# Substitutions at the interface of a nanobody with a YbjN domain-containing protein

The target was a YbjN domain-containing protein from Pseudomonadota: MTAVSVDTQGNTHNPLDIIEEIVVANEWPFDRASEEEMVVEIGGRWCDYRLFFVWQTEVSAMQFSCQFDMKVPVPRRPSIHELLAEVNSKMWLGHFDVCPEEQTPMFRQTLLLRGARAASVEQLEDLVDIALSECERYYPAFQFVIWGGKSAQEAVTAAILDTVGEA

The starting nanobody, numbered sequentially along its chain, was: QVQLVESGGGLVQAGGSLRLSCAASGFDEDDFAFAWYRQAPGKQRELVAAIFPPGLTLYADFVKGRFTISRGNAKNTVYLQMNSLSVEDTAVYYCATSLFSSDDDLETYWGQGTQVTVSS

Structure prediction before any mutation:
């Protein structure tokens, strides 16, 4: 048992190093702006998603987001907020939000690693896979609210039942 | 000025097919929605099909897989392929486009309509 409190800040291995190995192995375009920031682009059914990874060394936490390629217009913000409530009530991991700077919908999750030596490859792969899966599932609901004026419940129903993904 | 021009309507026997076309002009927005509506005599205008960015589609329940909305390239063109037509499909069909203005208001523009008549 490690009985002694270690007075060293940020002793957890930076998970972005592991994410970079995953990204290279999958041949995904990426830009690592610093040791603490990475953006990855992954093509999906609906759009090219932008995945943001931010390592907060001081607290040993990784902030993750996966952004859509759309903007929420001002008149639709209240309806999108209702949609967020509807979708997030069904989410087992992560949640949807709207980026305040760009007004883009996004999936968000924070991984807490304090007390661990590193995140596992499996943890990081699962995070990316789950995020992409949830984004693919709910992307159509956002467009149905924005363009179709549907209620949150109607939009989710239409996205799951009627949107078979044919373009 | 946004303008929409429908074409492809006409007379067709029940069970037949028609393809409606709509050409839109007068806007530069990259993101916009298209829809087809119809109005039979004495009835309210009703949605038939819509296509939203980036190609998501929505159909009225009465379509039942018989119609397909699709987007053309470059010229802001939308199509409605109508198969297995019945007398109940007789109506004036209107093309519509929706886009968000600079004030973020959703604005919808309508074509003049094209007549579809299905004979038994």
């Amino acid at each position: 048992m490690t009985a002694v409190s270690v007075d060293t800040q940020g002793n957890t291995h930076n998970p972005l190093d592991i994410i970079e190995e995953i990204v290279v192995a999958n041949e995904w375009p990426f830009d690592r702006a610093s040791e603490e920031e990475m953006v990855v682009e992954i093509g999906g059914r609906w759009c090219d998603y932008r995945l943001f990874f931010v390592w907060q060394t001081e607290v040993s936490a990784m902030q993750f987001s996966c952004q859509f390629d759309m903007k929420v217009p001002v008149p639709r913000r209240p309806s999108i907020h209702e949609l967020l409530a509807e979708v997030n009530s069904k989410m087992w991991l992560g949640h949807f939000d709207v980026c305040p700077e760009e007004q883009t919908p996004m999936f968000r999750q924070t991984l807490l690693l304090r007390g661990a030596r590193a995140a596992s490859v499996e943890q990081l792969e699962d995070l990316v896979d789950i995020a992409l899966s949830e984004c693919e599932r709910y992307y159509p609901a956002f467009q149905f609210v924005i363009w179709g004026g549907k209620s949150a419940q109607e939009a989710v129903t239409a996205a799951i039942l009627d949107t078979v993904g044919e373009a | 000025q946004v303008q929409l021009v429908e074409s492809g309507g006409g007379l067709v026997q029940a069970g037949g097919s028609l393809r409606l076309s709509c050409a839109a002009s007068g806007f530069d927005e990259d993101d916009f929605a298209f829809a087809w509506y119809r109005q039979a005599p004495g009835k309210q205008r009703e949605l038939v099909a819509a296509i939203f960015p980036p190609g998501l589609t929505l159909y009225a329940d009465f379509v039942k897989g018989r119609f397909t909305i699709s987007r053309g390239n470059a010229k802001n063109t939308v199509y409605l392929q109508m198969n297995s037509l019945s007398v109940e499909d007789t109506a004036v069909y209107y093309c519509a486009t929706s886009l968000f203005s600079s004030d973020d208001d959703l604005e919808t523009y309508w074509g003049q309509g094209t007549q579809v008549t299905v004979s038994s």

All structures and binding outcomes described here were predicted by computation rather than measured.

## CDR2 and the surface from Trp46 to Lys150

The first mutant carried Leu58→Asp in CDR2, where the leucine had rested against target Lys150. Predicted affinity rose, and the mutant became the incumbent, the design on which further substitutions were made. Asp58 formed a salt bridge with Lys150, suggesting that a carboxylate suited this positively charged neighbour better than a hydrocarbon did.

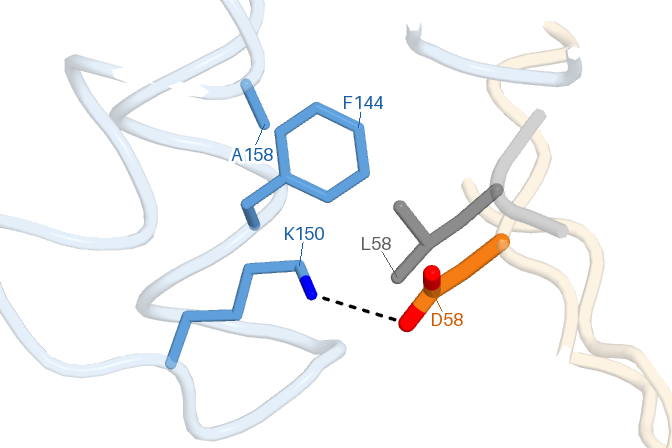
Leu58→Asp beside target Phe144, Lys150 and Ala158, with the old side chain in gray, the new one in orange and target residues in blue. Here and below, any dashes link polar atoms that lie close in one sampled model; only those that persist from model to model count as bonds in the text.

Phe34→Met, Leu56→Ile and Phe100→Leu were made together. Phe34 had no persistent target contact, Leu56 lay against target Trp46, Pro140 and Gln143, and Phe100 in CDR3 met target Pro73, Arg76, Ile146 and Trp147. The mutant scored below the incumbent and was set aside. Met34 remained out of contact and Ile56 reached additional hydrophobic residues, but Leu100 kept only Pro73. Losing the broad aromatic ring may have been costly, although its effect was not isolated.

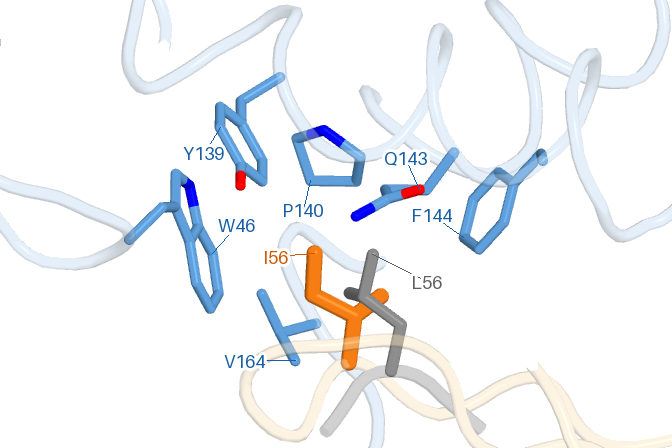
Leu56→Ile among target Trp46, Tyr139, Pro140, Gln143, Phe144 and Val164.

Thr57→Ile altered a CDR2 residue that only grazed target Phe144 and Gly165. Computed binding was essentially unchanged, and threonine was retained. Isoleucine likewise just brushed Phe144, so its added hydrophobic surface probably found little to cover.

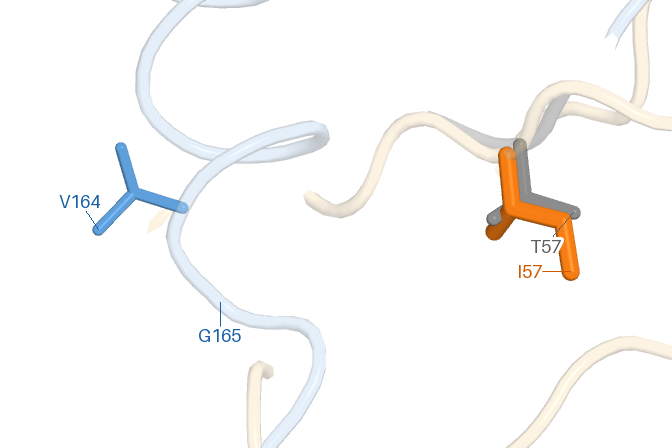
Thr57→Ile near target Val164 and Gly165.

Pro54→Met replaced a CDR2 proline that sat against target Trp46 and Tyr139. Predicted affinity fell, and the substitution was dropped. Methionine made only glancing contact with those rings, and the backbone hydrogen bond from binder Pro53 to target Gln143 disappeared. A long side chain here may have displaced the loop.

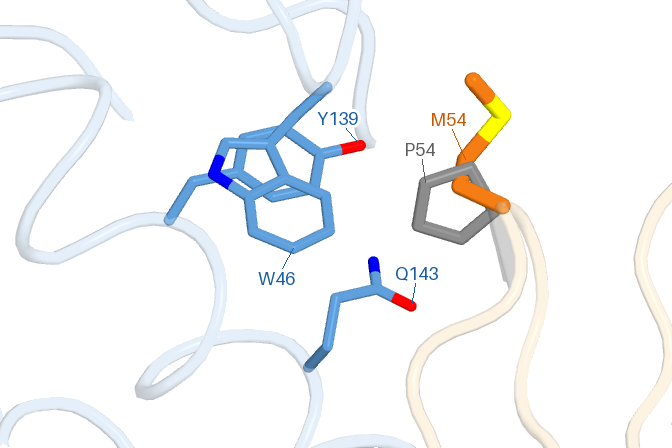
Pro54→Met with target Trp46, Tyr139 and Gln143.

## The Pro140–Trp147 helix and the Pro73–Pro75 segment

In CDR1, Ala33→Phe enlarged a residue in contact with target Trp147. The mutant was inferior by the score, so alanine stayed. Phe33 still met only Trp147, while binder Pro54 lost its packing against target Tyr139. The larger ring possibly shifted the nanobody without gaining a partner of its own.

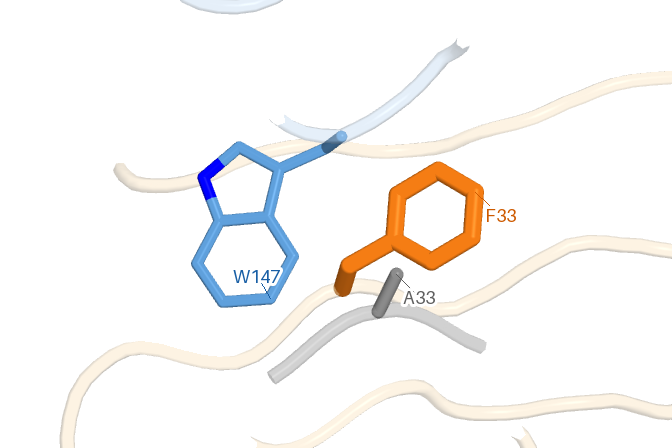
Ala33→Phe beside target Trp147.

Leu56→Tyr put an aromatic residue where leucine had touched target Trp46, Pro140 and Gln143. Computed binding went down sharply, and the mutant was discarded. No reliable bound structure was obtained, so new contacts could not be assigned. Tyrosine may simply have been too large for the space.

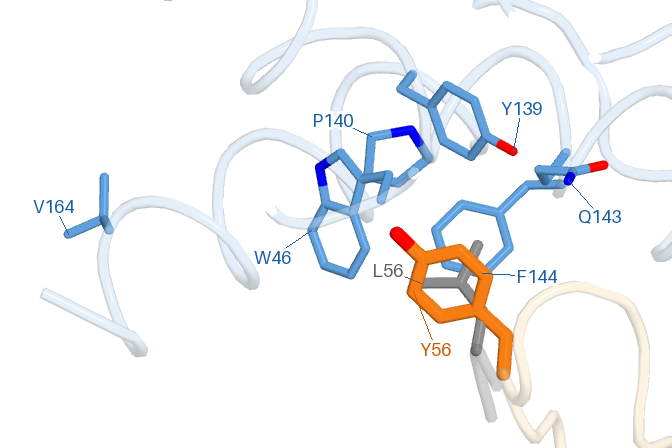
Leu56→Tyr with target Trp46, Tyr139, Pro140, Gln143, Phe144 and Val164.

In CDR3, Asp104→Ser removed a charge from a residue lying against target Pro73 and Val74. The mutant scored about level with the incumbent and was not adopted. Serine merely skimmed target Pro75, which implied that the aspartate's contacts had contributed little.

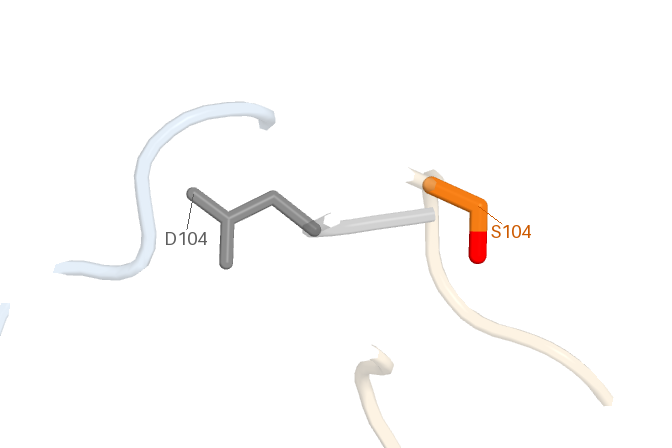
Asp104→Ser, with the old binder laid onto the new pose and no target residue close enough to be drawn.

Leu56→Val shortened the side chain facing target Trp46, Pro140 and Gln143. This substitution was predicted to strengthen binding and joined Asp58 in the incumbent. Valine kept those contacts and added target Phe144. Elsewhere, binder Phe52, Asp58 and Asp104 gained packing against target Gln143, Phe144 and Pro75, respectively. A compact hydrophobic residue probably let CDR2 settle closer to the helix, consistent with the penalty for tyrosine.

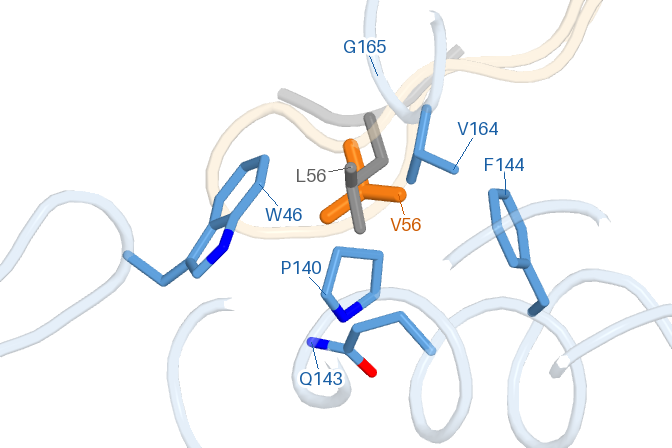
Leu56→Val among target Trp46, Pro140, Gln143, Phe144, Val164 and Gly165.

## CDR1, the CDR2 turn and their aromatic neighbours

Phe32→Tyr added a hydroxyl to a CDR1 ring in marginal contact with target Trp147. Predicted affinity hardly moved, and the incumbent stood. The tyrosine was just as peripheral, apparently leaving its hydroxyl without a useful partner.

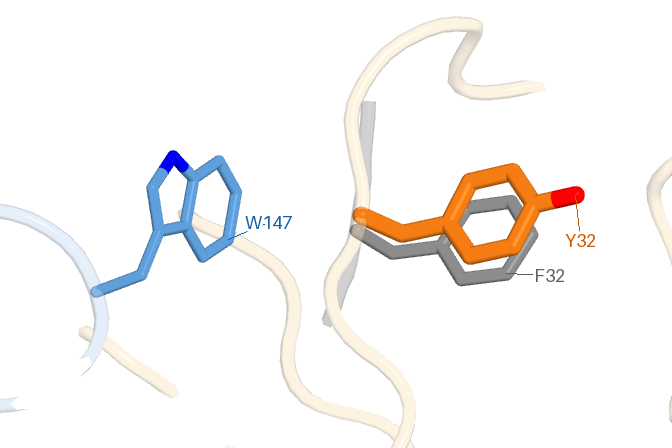
Phe32→Tyr near target Trp147.

The next mutant combined Pro54→Leu, Tyr59→His and Asp104→Val. Pro54 had contacted target Trp46 and Tyr139, and Tyr59 target Glu166 and Ala167, while Asp104 had touched target Pro75 and hydrogen-bonded to the backbone of Val74. The combination scored far below the incumbent and was rejected. Leu54 kept only Tyr139, His59 had no lasting contact, and Val104 scarcely reached Pro75. Binder Asp105 gained a salt bridge with target Arg76, but binder Pro53 lost its hydrogen bond to target Gln143. That loss had also accompanied Met54, again pointing to bulk at position 54, though the other substitutions may have shared the cost.

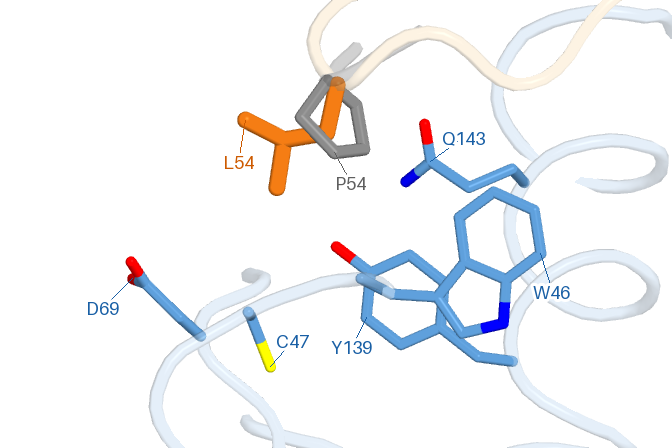
Pro54→Leu with target Trp46, Cys47, Asp69, Tyr139 and Gln143.

Asp31→Tyr, Phe32→Tyr and Val56→Ile were then introduced together. Asp31 had leaned on target Trp147, which Phe32 only brushed, and Val56 had met target Trp46, Pro140, Gln143 and Phe144. Computed binding went down, leaving the incumbent in place. Tyr31 added target Met70, Ile56 added target Tyr139, and Tyr32 stayed peripheral. In CDR3, however, Phe100 lost target Arg76 and Asp104 lost its packing on target Pro75. The added bulk may have tilted the binder, but no single substitution could be blamed.

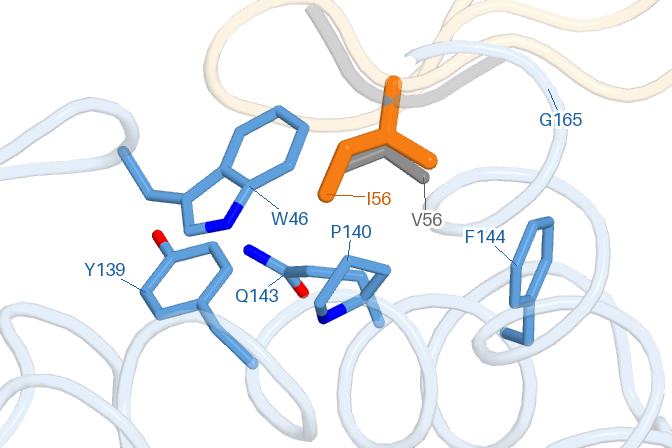
Val56→Ile among target Trp46, Tyr139, Pro140, Gln143, Phe144 and Gly165.

Another mutant carried Phe52→Tyr, Pro53→Met and Ser98→Asp. Phe52 had covered target Gln143, Phe144, Trp147 and Gly148. Pro53 had hydrogen-bonded to Gln143 and rested on Trp147, which Ser98 in CDR3 lightly touched. Predicted affinity fell steeply, and none of these substitutions was kept. Tyr52 preserved the phenylalanine's contacts and Asp98 lay against Trp147, but Met53 lost both the hydrogen bond and the tryptophan. Binder Asp31 and Leu106 also parted from Trp147. Loss of the rigid proline, or a new charge against the indole ring, could have disturbed this patch.

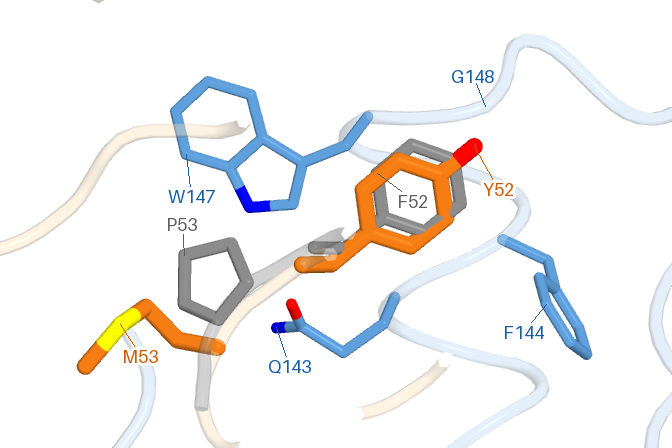
Phe52→Tyr and Pro53→Met with target Gln143, Phe144, Trp147 and Gly148.

Asp30→Arg, Phe32→Tyr and Pro54→Gly followed as a set. Asp30 in CDR1 had no regular target partner, Phe32 grazed target Trp147, and Pro54 lay against target Trp46 and Tyr139. The mutant was superior by the score and became the incumbent. Arg30 formed a salt bridge with target Asp69, Tyr32 remained marginal, and Gly54 only skimmed target Arg45, Trp46, Tyr139 and Gln143. Binder Pro53 now packed against Gln143 as well as bonding to it, while binder Asp31 left Trp147. The new charge pair or a turn relaxed by glycine could explain the gain, but neither was tested alone.

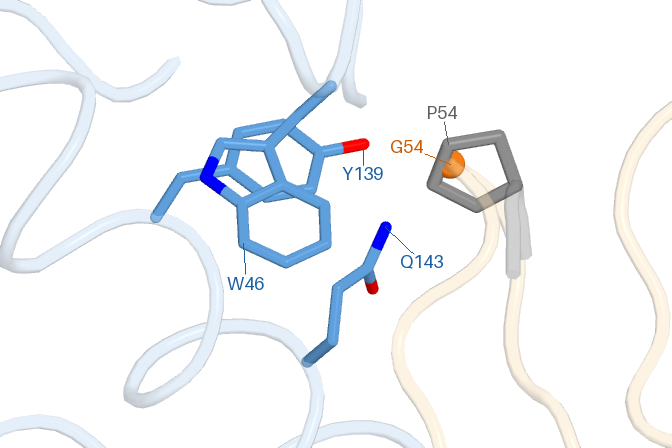
Pro54→Gly beside target Trp46, Tyr139 and Gln143.

## The Gln143–Gly148 surface and the CDR3 edge

Phe52→Met, Pro53→Tyr and Thr57→Tyr all fell within CDR2. Phe52 had contacted target Gln143, Phe144, Trp147 and Gly148, Pro53 had engaged Gln143 and Trp147, and Thr57 had brushed target Phe144 and Asp162. Together they were predicted to weaken binding greatly and were not carried forward. Met52 lost Gly148, and Tyr57 reached target Glu166. Tyr53 kept the backbone bond to Gln143 and hydrogen-bonded to target Asp69, but it no longer touched Trp147, and binder Arg30 lost its salt bridge. The new contacts apparently could not replace the close fit of phenylalanine and proline, though individual effects were unresolved.

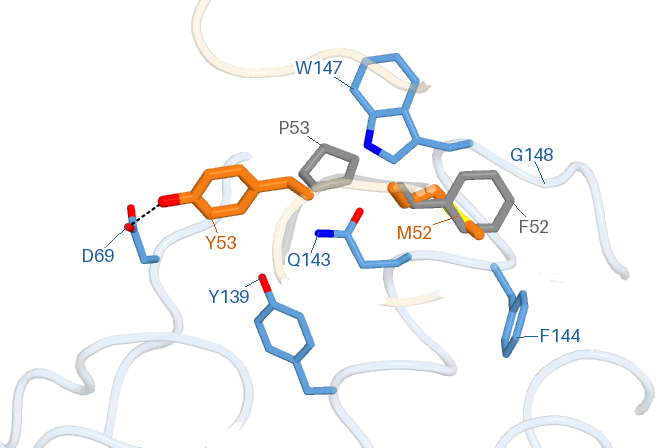
Phe52→Met and Pro53→Tyr with target Asp69, Tyr139, Gln143, Phe144, Trp147 and Gly148.

Asp104→Thr changed the CDR3 residue resting on target Val74 and Pro75. Computed binding stayed about the same, and aspartate was kept. Threonine only grazed Pro75, as serine had. Binder Asp105 gained a salt bridge with target Arg76, while the one between binder Arg30 and target Asp69 vanished. These changes may have offset each other, or neither bridge may have mattered much.

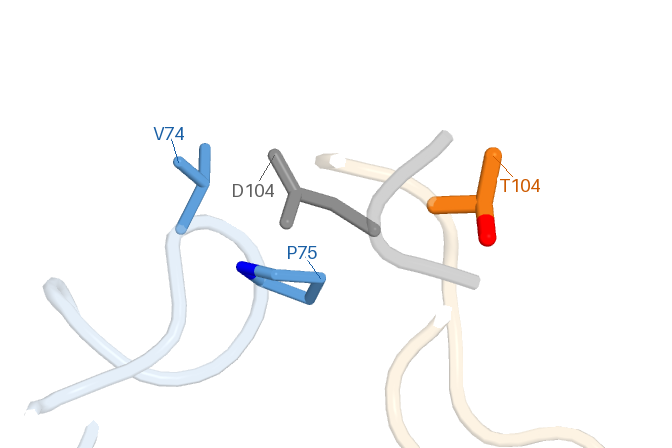
Asp104→Thr near target Val74 and Pro75.

Phe52→Tyr was made alone, on the ring covering target Gln143, Phe144, Trp147 and Gly148. Predicted affinity was little altered, so phenylalanine remained. Tyrosine held the same contacts, suggesting that its hydroxyl was tolerated and that the earlier steep fall with Tyr52 owed more to Pro53→Met or Ser98→Asp.

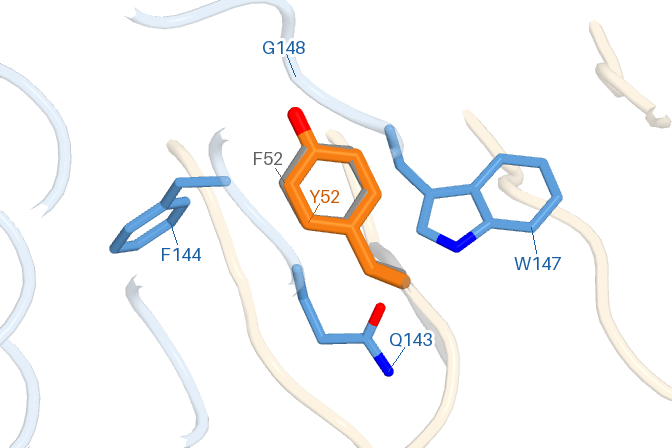
Phe52→Tyr against target Gln143, Phe144, Trp147 and Gly148.

## The interface as a whole

The best design carried Asp30→Arg, Phe32→Tyr, Pro54→Gly, Leu56→Val and Leu58→Asp. It scored far above the starting nanobody, and its interface was modelled with confidence.

Its sequence was: QVQLVESGGGLVQAGGSLRLSCAASGFDERDYAFAWYRQAPGKQRELVAAIFPGGVTDYADFVKGRFTISRGNAKNTVYLQMNSLSVEDTAVYYCATSLFSSDDDLETYWGQGTQVTVSS

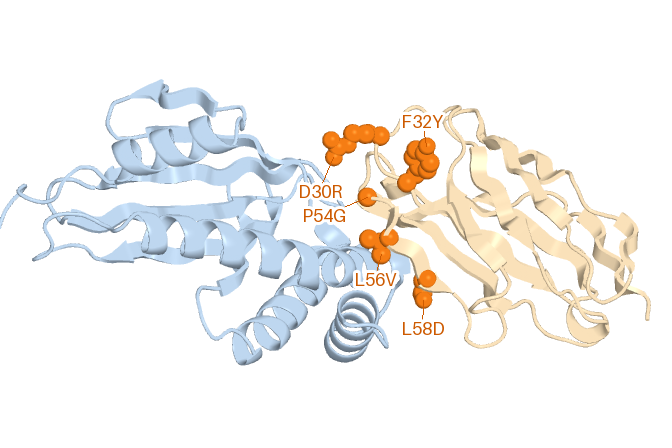
The final complex, with the target in pale blue, the binder in pale orange and side chains that differ from the start as orange spheres.

The predictions favored a binder that fitted closely around target Trp147 and its helix. That fit involved a small Ala33, phenylalanine or tyrosine at position 52, Pro53 with its backbone bond to target Gln143, and the hydrophobic Phe100 and Leu106 of CDR3. The clearest individual preferences were for a compact valine at 56, against target Trp46 and Phe144, and an aspartate at 58, opposite target Lys150. Arginine at 30 and glycine at 54 were favored only as part of a combination, while binder positions 32, 57 and 104 tolerated the single substitutions tried.

The predictions argued against bulky side chains at binder positions 33, 54 and 56 and, less directly, against replacing Pro53 or shrinking Phe100. Extra contacts made by larger residues were not enough to raise predicted affinity when packing elsewhere was lost.